Target, an ABM domain-containing protein from Bacilli: MIRVDFLYKVKTSDLPQMMKKFEESIQAEFQSTPSNVKIEMAFYKENETTLISLNIYYNSEKDYELRTKFERSQQGWLNIWFKENDIFELVSQNVFFVQ

Starting design, a nanobody (VHH): QVQLQESGGGLVQAGGSLRLSCAASGSISSIYDSGWYRQAPGKEREFVAGITWNGSTKYADSVKGRFTISRDNAKNTVYLQMNSLKPEDTAVYYCAVKDMKIRYGEVIRITLDNYWGQGTQVTVSS

The predicted pose of the binder on its target:
Amino acid sequence: MIRVDFLYKVKTSDLPQMMKKFEESIQAEFQSTPSNVKIEMAFYKENETTLISLNIYYNSEKDYELRTKFERSQQGWLNIWFKENDIFELVSQNVFFVQ
Amino acid sequence: QVQLQESGGGLVQAGGSLRLSCAASGSISSIYDSGWYRQAPGKEREFVAGITWNGSTKYADSVKGRFTISRDNAKNTVYLQMNSLKPEDTAVYYCAVKDMKIRYGEVIRITLDNYWGQGTQVTVSS
Repeated sequence: MIRVDFLYKVKTSDLPQMMKKFEESIQAEFQSTPSNVKIEMAFYKENETTLISLNIYYNSEKDYELRTKFERSQQGWLNIWFKENDIFELVSQNVFFVQ
Repeated sequence: QVQLQESGGGLVQAGGSLRLSCAASGSISSIYDSGWYRQAPGKEREFVAGITWNGSTKYADSVKGRFTISRDNAKNTVYLQMNSLKPEDTAVYYCAVKDMKIRYGEVIRITLDNYWGQGTQVTVSS
């Protein structure tokens, strides 16, 4: 099992729009097989900035690769996450092996 | 743990109708999103229809106008009404749900767990 950790940064005032992105991206039309096992999100608000920890569990790196390929083949997915000058910064992305 | 049980599959002639059901049981917190998928022999599992917590629906182009997804929140059950069935609709149909848990505290934490049913066979004869 692996966990992919994303750390996002947004203006706190943009958090509603960021939450809409997450809500849209988890809809069934973007679900693939094999899918992720679990998503965990945590929010840390610091004045005008909010940090968002997104941890996604997959059974294997292969499942993660297949999932990512499927997502990026969907125009709706690209419209959510790959806009120029979007509201968020992806601060880091790391893959962990989970015991 | 959440368990999903599909039912309503079977053999039907082309042009016919079937209604699939997916009943969720166990330690359910809040079903956030539900969907139907299908897998034909030798093919990848594909999206058929989805319904969000607020009732918004989406369909694969191949089933638009023929299939309708709905749910009964009181029964934790998701339905797929399949009309005007074609031989190309022959597949094993799977339901999947996302169960959402929110923990409030100094840090707000959201967990989404994905659950899949075992599948139900739909066979459409010509």

The site spans a target helix carrying E23 and I26, a loop from Q27 to N36, and a strand from V37 to Y44. The binder's CDR3 pairs with that strand through backbone hydrogen bonds, while CDR1, CDR2 and several framework residues meet the helix and loop. Numbering is sequential along each chain and follows no antibody scheme.

All structures and binding effects described here are predicted by computation, not measured in a laboratory. Each variant is made from, and compared with, the working design, meaning the best one so far.

## Variant 1: L112->S/N114->V

In CDR3, L112 rests against target I26 and pairs with the backbone of target I39, while N114 hydrogen-bonds to target N36 and V37. With serine and valine in their places, the variant scores far below the working design.

No reliable binding pose is predicted. Serine probably leaves target I26 without a hydrophobic partner, though the two mutations cannot be judged separately.

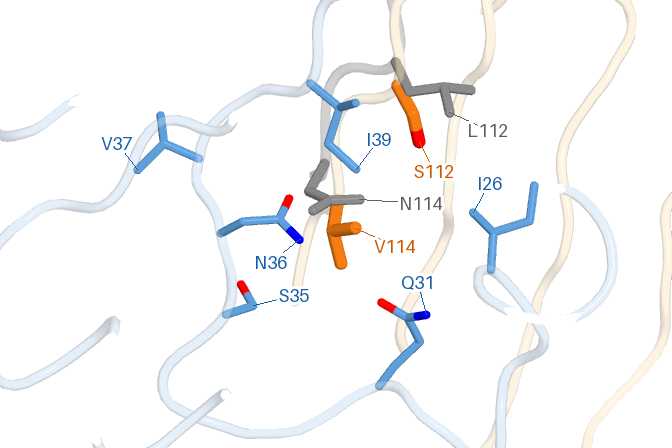
Binder L112->S/N114->V near target I26, N36, V37 and I39, with old side chains in gray, new ones in orange and target residues in blue. Dashes in these pictures mark polar contacts in a single prediction; the discussion ignores those that don't recur across predictions.

## Variant 2: S34->G/G35->N

Binder S34 and G35, in CDR1, only graze target A28. Removing the first side chain and adding one at the second position gives a variant that scores below the working design.

Its placement on the target is uncertain, and such faint original contacts explain little. Asparagine may crowd its neighbors, or the new glycine may loosen CDR1.

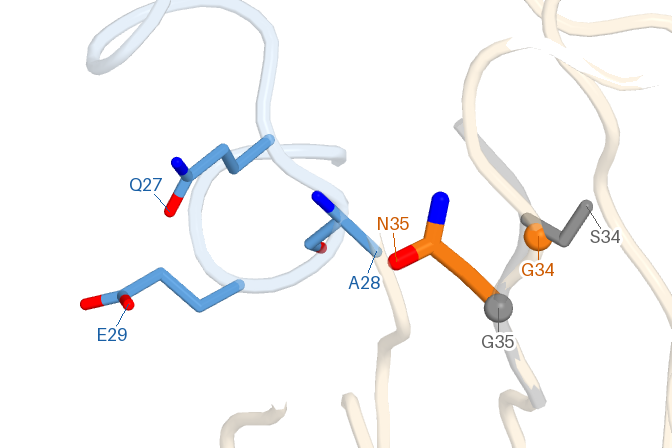
Binder S34->G/G35->N, laid onto the working design's pose beside target Q27, A28 and E29.

## Variant 3: Y32->D

The ring of binder Y32 lies against E23 and I26 on the target helix. Aspartate in its place scores far below the working design.

The complex cannot be modelled with confidence. A short, charged side chain would cover target I26 poorly, and it probably repels target E23 as well.

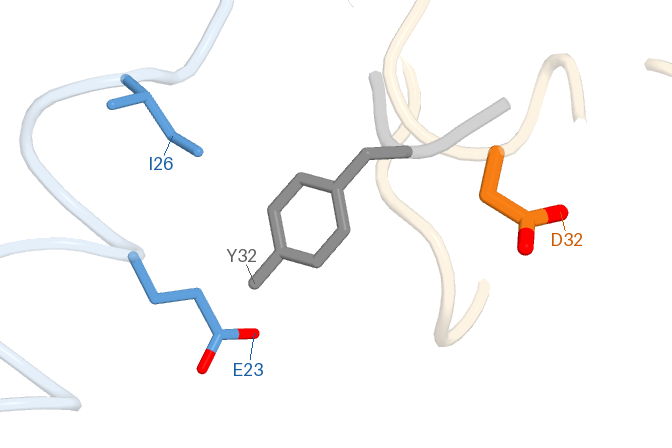
Binder Y32->D, superimposed on the working design's pose beside target E23 and I26.

## Variant 4: Y32->L/L112->M

Both binder positions touch target I26, with Y32 also meeting target E23 and L112 pairing with the strand. The leucine and methionine combination scores below the working design.

No dependable pose emerges. Both replacements are hydrophobic, which suggests that shape also matters around target I26, although either mutation could be responsible.

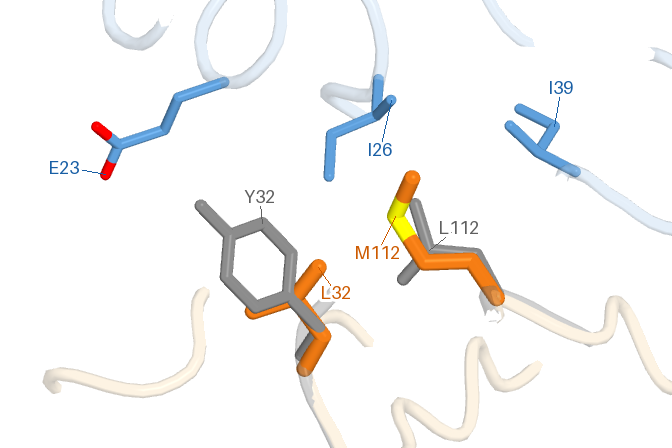
Binder Y32->L/L112->M with target E23, I26 and I39.

## Variant 5: D33->Y/I110->F

Binder D33 hydrogen-bonds to the backbone of target A28. Binder I110 pairs with the backbone of target M41 and leans on target F43. With aromatic residues at both positions, the design scores below the working one.

The prediction leaves the pose unresolved. The rings may be too bulky, or tyrosine may give up a useful polar contact with the target loop.

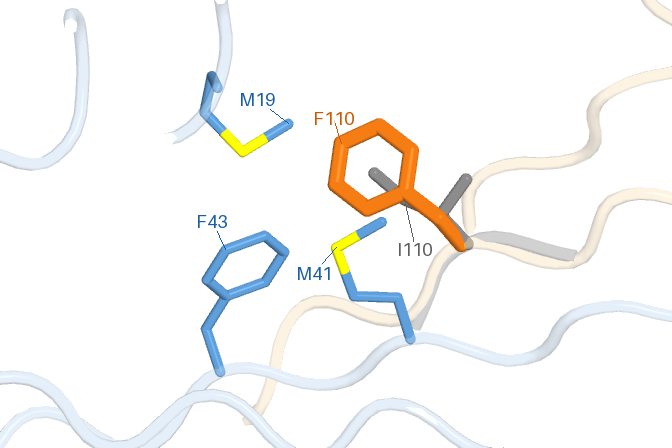
Binder I110->F with target M19, M41 and F43.

## Variant 6: Y32->P

Proline replaces the binder tyrosine that sits against target E23 and I26. This variant scores far below the working design.

It has no trustworthy pose from which to read contacts. Proline lacks the ring's reach and restricts the backbone, so it may both uncover the target helix and distort CDR1.

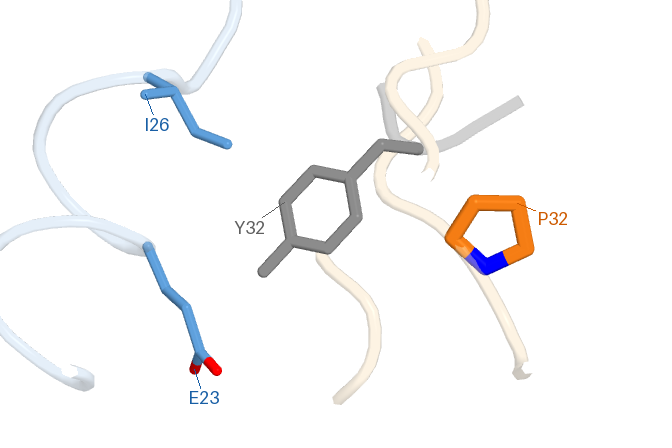
Binder Y32->P with target E23 and I26.

## Variant 7: G50->Y/N54->D

In CDR2, G50 lightly brushes target A28, and N54 has no consistent contact with the target. Together, the mutations score far below the working design.

The binder finds no convincing position. One plausible cause is that tyrosine fills space needed by the target loop, but an effect of the added negative charge cannot be excluded.

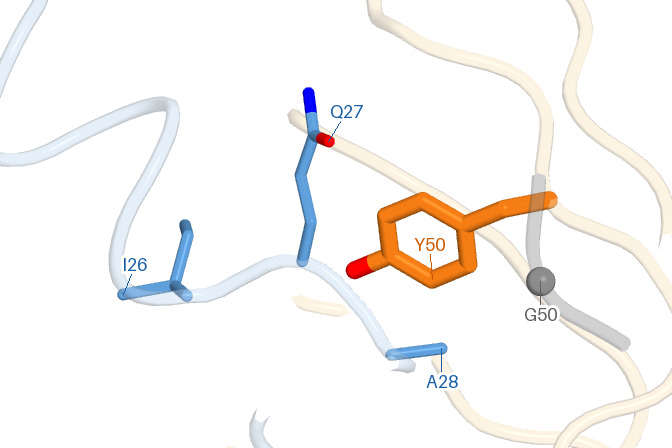
Binder G50->Y with target I26, Q27 and A28.

## Variant 8: W53->R

Binder W53, in CDR2, donates a hydrogen bond to target E23. Arginine here scores above the working design and is carried forward.

Binder R53 forms a salt bridge with target E23, while binder D33 loses its hydrogen bond to the backbone of target A28. Pairing a positive charge with the glutamate is the likely source of the gain in this design.

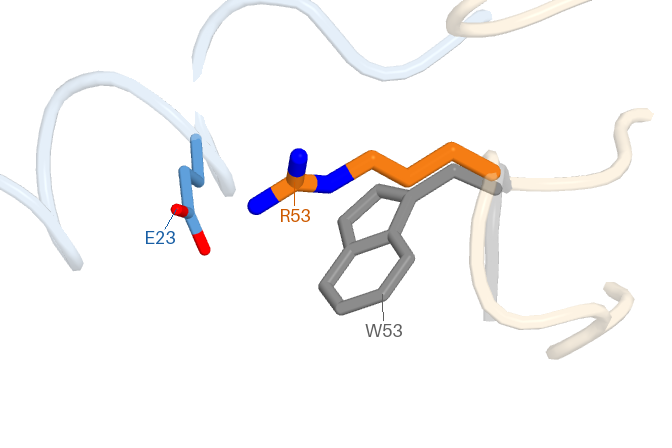
Binder W53->R with target E23.

## Variant 9: D33->N/I108->L

In the new working design, binder D33 only skims target I26 and Q27, and binder I108 makes marginal contact with target M41, A42 and F43. The double mutant scores above it and becomes the working design.

Binder N33 hydrogen-bonds to the backbone of target I26, and binder L108 both pairs with the backbone of target F43 and packs against that residue. A hydrogen bond from binder R45 to target T33 is lost. Unlike aspartate, asparagine can donate to a backbone carbonyl, and leucine may seat the strand better. Either or both could account for the gain.

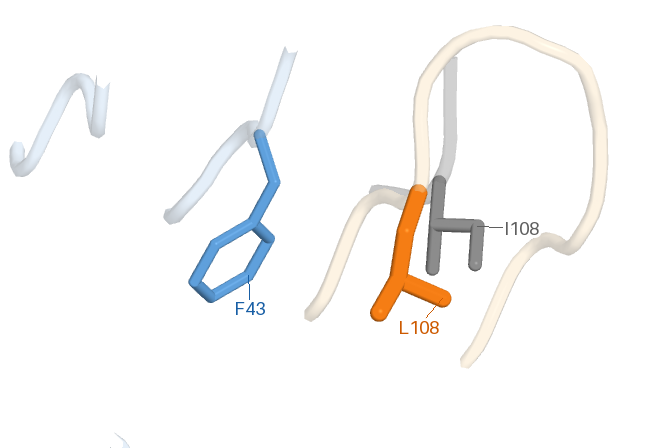
Binder I108->L with target F43.

## Variant 10: R53->W/K98->L

By now binder R53 has no persistent target contact. Binder K98, in CDR3, lies against target I26 and hydrogen-bonds to target Q31. Restoring tryptophan and introducing leucine yields a variant that scores above the working design, so both mutations are kept.

Binder W53 makes no stable contact either, while L98 stays against target I26. Binder L112 gains packing with target I39, and binder W116 with target S35. Binder N114 trades a hydrogen bond to target N36 for one to target Q31. Leucine plausibly suits the nonpolar surroundings of target I26 better than lysine, though its effect is not isolated.

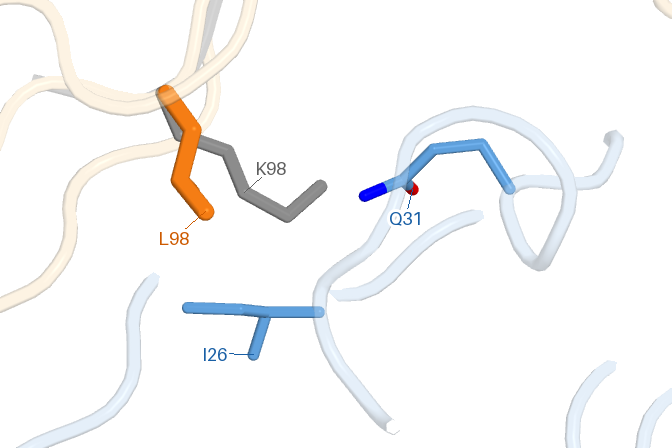
Binder K98->L with target I26 and Q31.

## Variant 11: T52->Y

Binder T52, in CDR2, is just within reach of target Q27. With tyrosine there, the variant scores far below the working design.

The ring contacts target Q27 and A28, and the tyrosine hydrogen-bonds to the latter's backbone, but binder W116 loses its hydrogen bond to target S35. The added contacts do not explain so large a drop. The bulkier residue may disturb how the whole target loop sits on the binder.

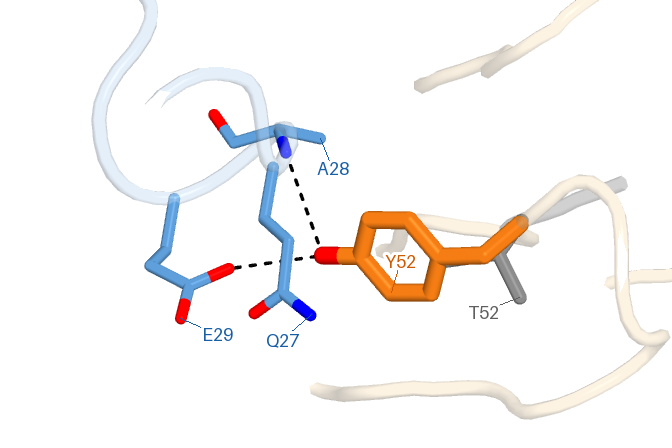
Binder T52->Y with target Q27, A28 and E29.

## Variant 12: T52->D/L98->V

Binder T52 has only a glancing contact with target Q27, whereas binder L98 sits against target I26. Changing them to aspartate and valine leaves the variant scoring far below the working design.

Binder D52 still hardly meets target Q27, and V98 now scarcely reaches target I26. Binder W116 loses its packing with target S35, although binder W53 and N114 regain hydrogen bonds to target E23 and N36, respectively. Valine is probably too short, and aspartate near an acidic part of the target may add to the cost.

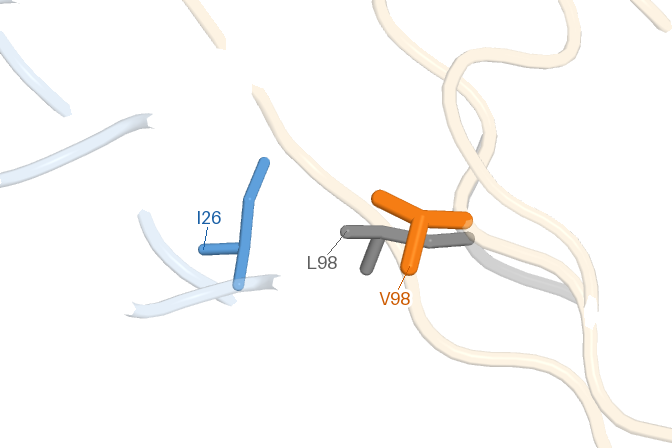
Binder L98->V with target I26.

## Variant 13: L112->D/D113->Q

Binder L112 now nestles against target I26 and I39 while pairing with the strand, and binder D113 lies alongside target K38. This pair of mutations scores far below the working design.

No credible complex is predicted. Placing a carboxylate against two isoleucines is probably costly, and glutamine may also remove an attraction to target K38.

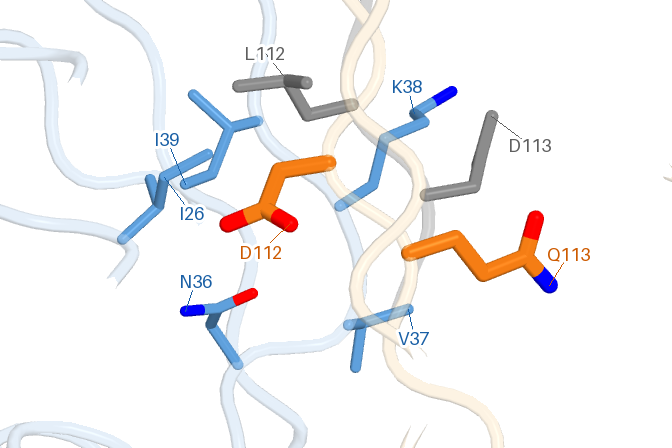
Binder L112->D/D113->Q with target I26 and N36 through I39.

## Variant 14: Y32->K/L108->I

Binder Y32 covers target E23 and I26 and, in this working design, hydrogen-bonds to the glutamate. Binder L108 meets target F43 through both backbone and side chain. The variant with lysine and isoleucine scores far below the working design.

Binder K32 makes no lasting contact, despite the nearby negative charge. Binder I108 keeps the backbone bond to target F43 but not the packing, and binder Y37 stops packing against target A28. Losing the ring is a likely cause, given the other variants at position 32, but the change at 108 may contribute.

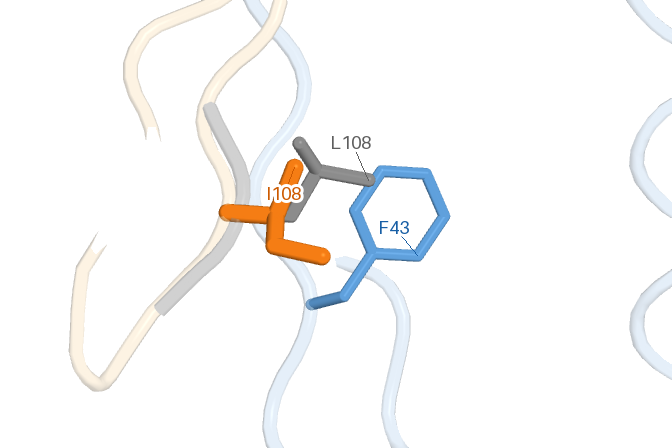
Binder L108->I with target F43.

## Variant 15: L112->E

This mutation alone replaces the binder leucine that contacts target I26 and I39. Glutamate scores far below the working design.

The binding pose becomes uncertain. The likely reason is that a charge is poorly tolerated on this hydrophobic patch, and a preference for leucine fits all the earlier variants at this position.

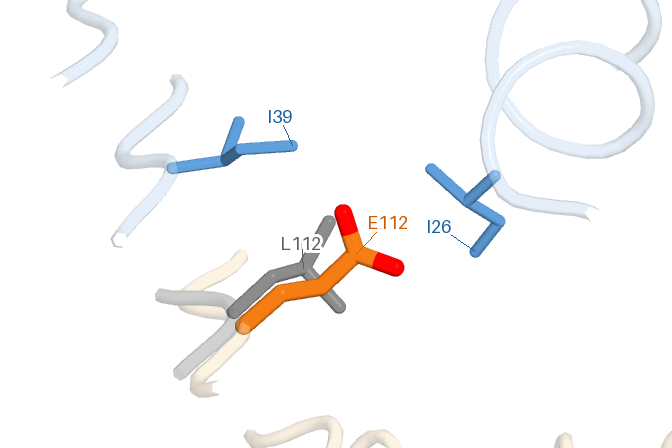
Binder L112->E with target I26 and I39.

## Variant 16: N114->F

Binder N114 hydrogen-bonds to target Q31 and the backbone of target N36, and it both pairs with and rests against target V37. Phenylalanine scores above the working design and is carried forward.

Binder F114 retains the backbone bond to target V37 and packs against target Q31, N36, V37 and I39. Binder T52 gains packing with target Q27, and binder W116 with target S32 and T33, while binder Y32 loses its hydrogen bond to target E23. Filling the space between the target's loop and strand appears to outweigh the lost polar contacts.

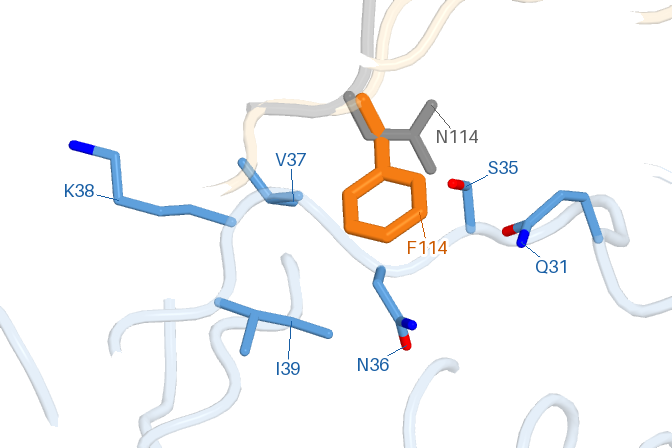
Binder N114->F with target Q31 and S35 through I39.

## The final design

The best design overall is variant 16: QVQLQESGGGLVQAGGSLRLSCAASGSISSIYNSGWYRQAPGKEREFVAGITWNGSTKYADSVKGRFTISRDNAKNTVYLQMNSLKPEDTAVYYCAVLDMKIRYGEVLRITLDFYWGQGTQVTVSS

It carries D33->N/K98->L/I108->L/N114->F, with position 53 back at its original tryptophan. It scores far above the starting design, and its interface is predicted with confidence.

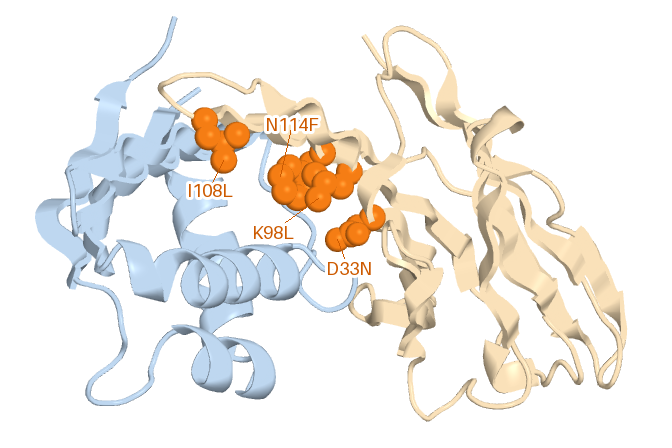
The final complex, with the target in pale blue, the binder in pale orange and side chains that differ from the start as orange spheres.

## What this target wants from a binder

The predictions favor a CDR3 that extends the target's sheet, with binder positions 108, 110, 112 and 114 pairing with the backbones of target F43, M41, I39 and V37. The preferred side chains there are hydrophobic: leucine, isoleucine, leucine and phenylalanine, respectively. They also favor close nonpolar cover of target I26 by binder Y32, L98 and L112, with binder N33 bonding to its backbone. Support for binder N33, L98, L108 and I110 comes only from paired mutations.

Along the target loop, the best model uses binder Y37, R45, F47 and W116, plus a salt bridge from binder K58 to target E29, none of which is varied here. A salt bridge from binder position 53 appears dispensable.

The predictions argue against charged or small polar residues at binder 112, removing the ring at 32, and tyrosine at 52. Less directly, they also disfavor shortening L98 or adding bulk at binder G35 and G50, where the target loop seems to need room.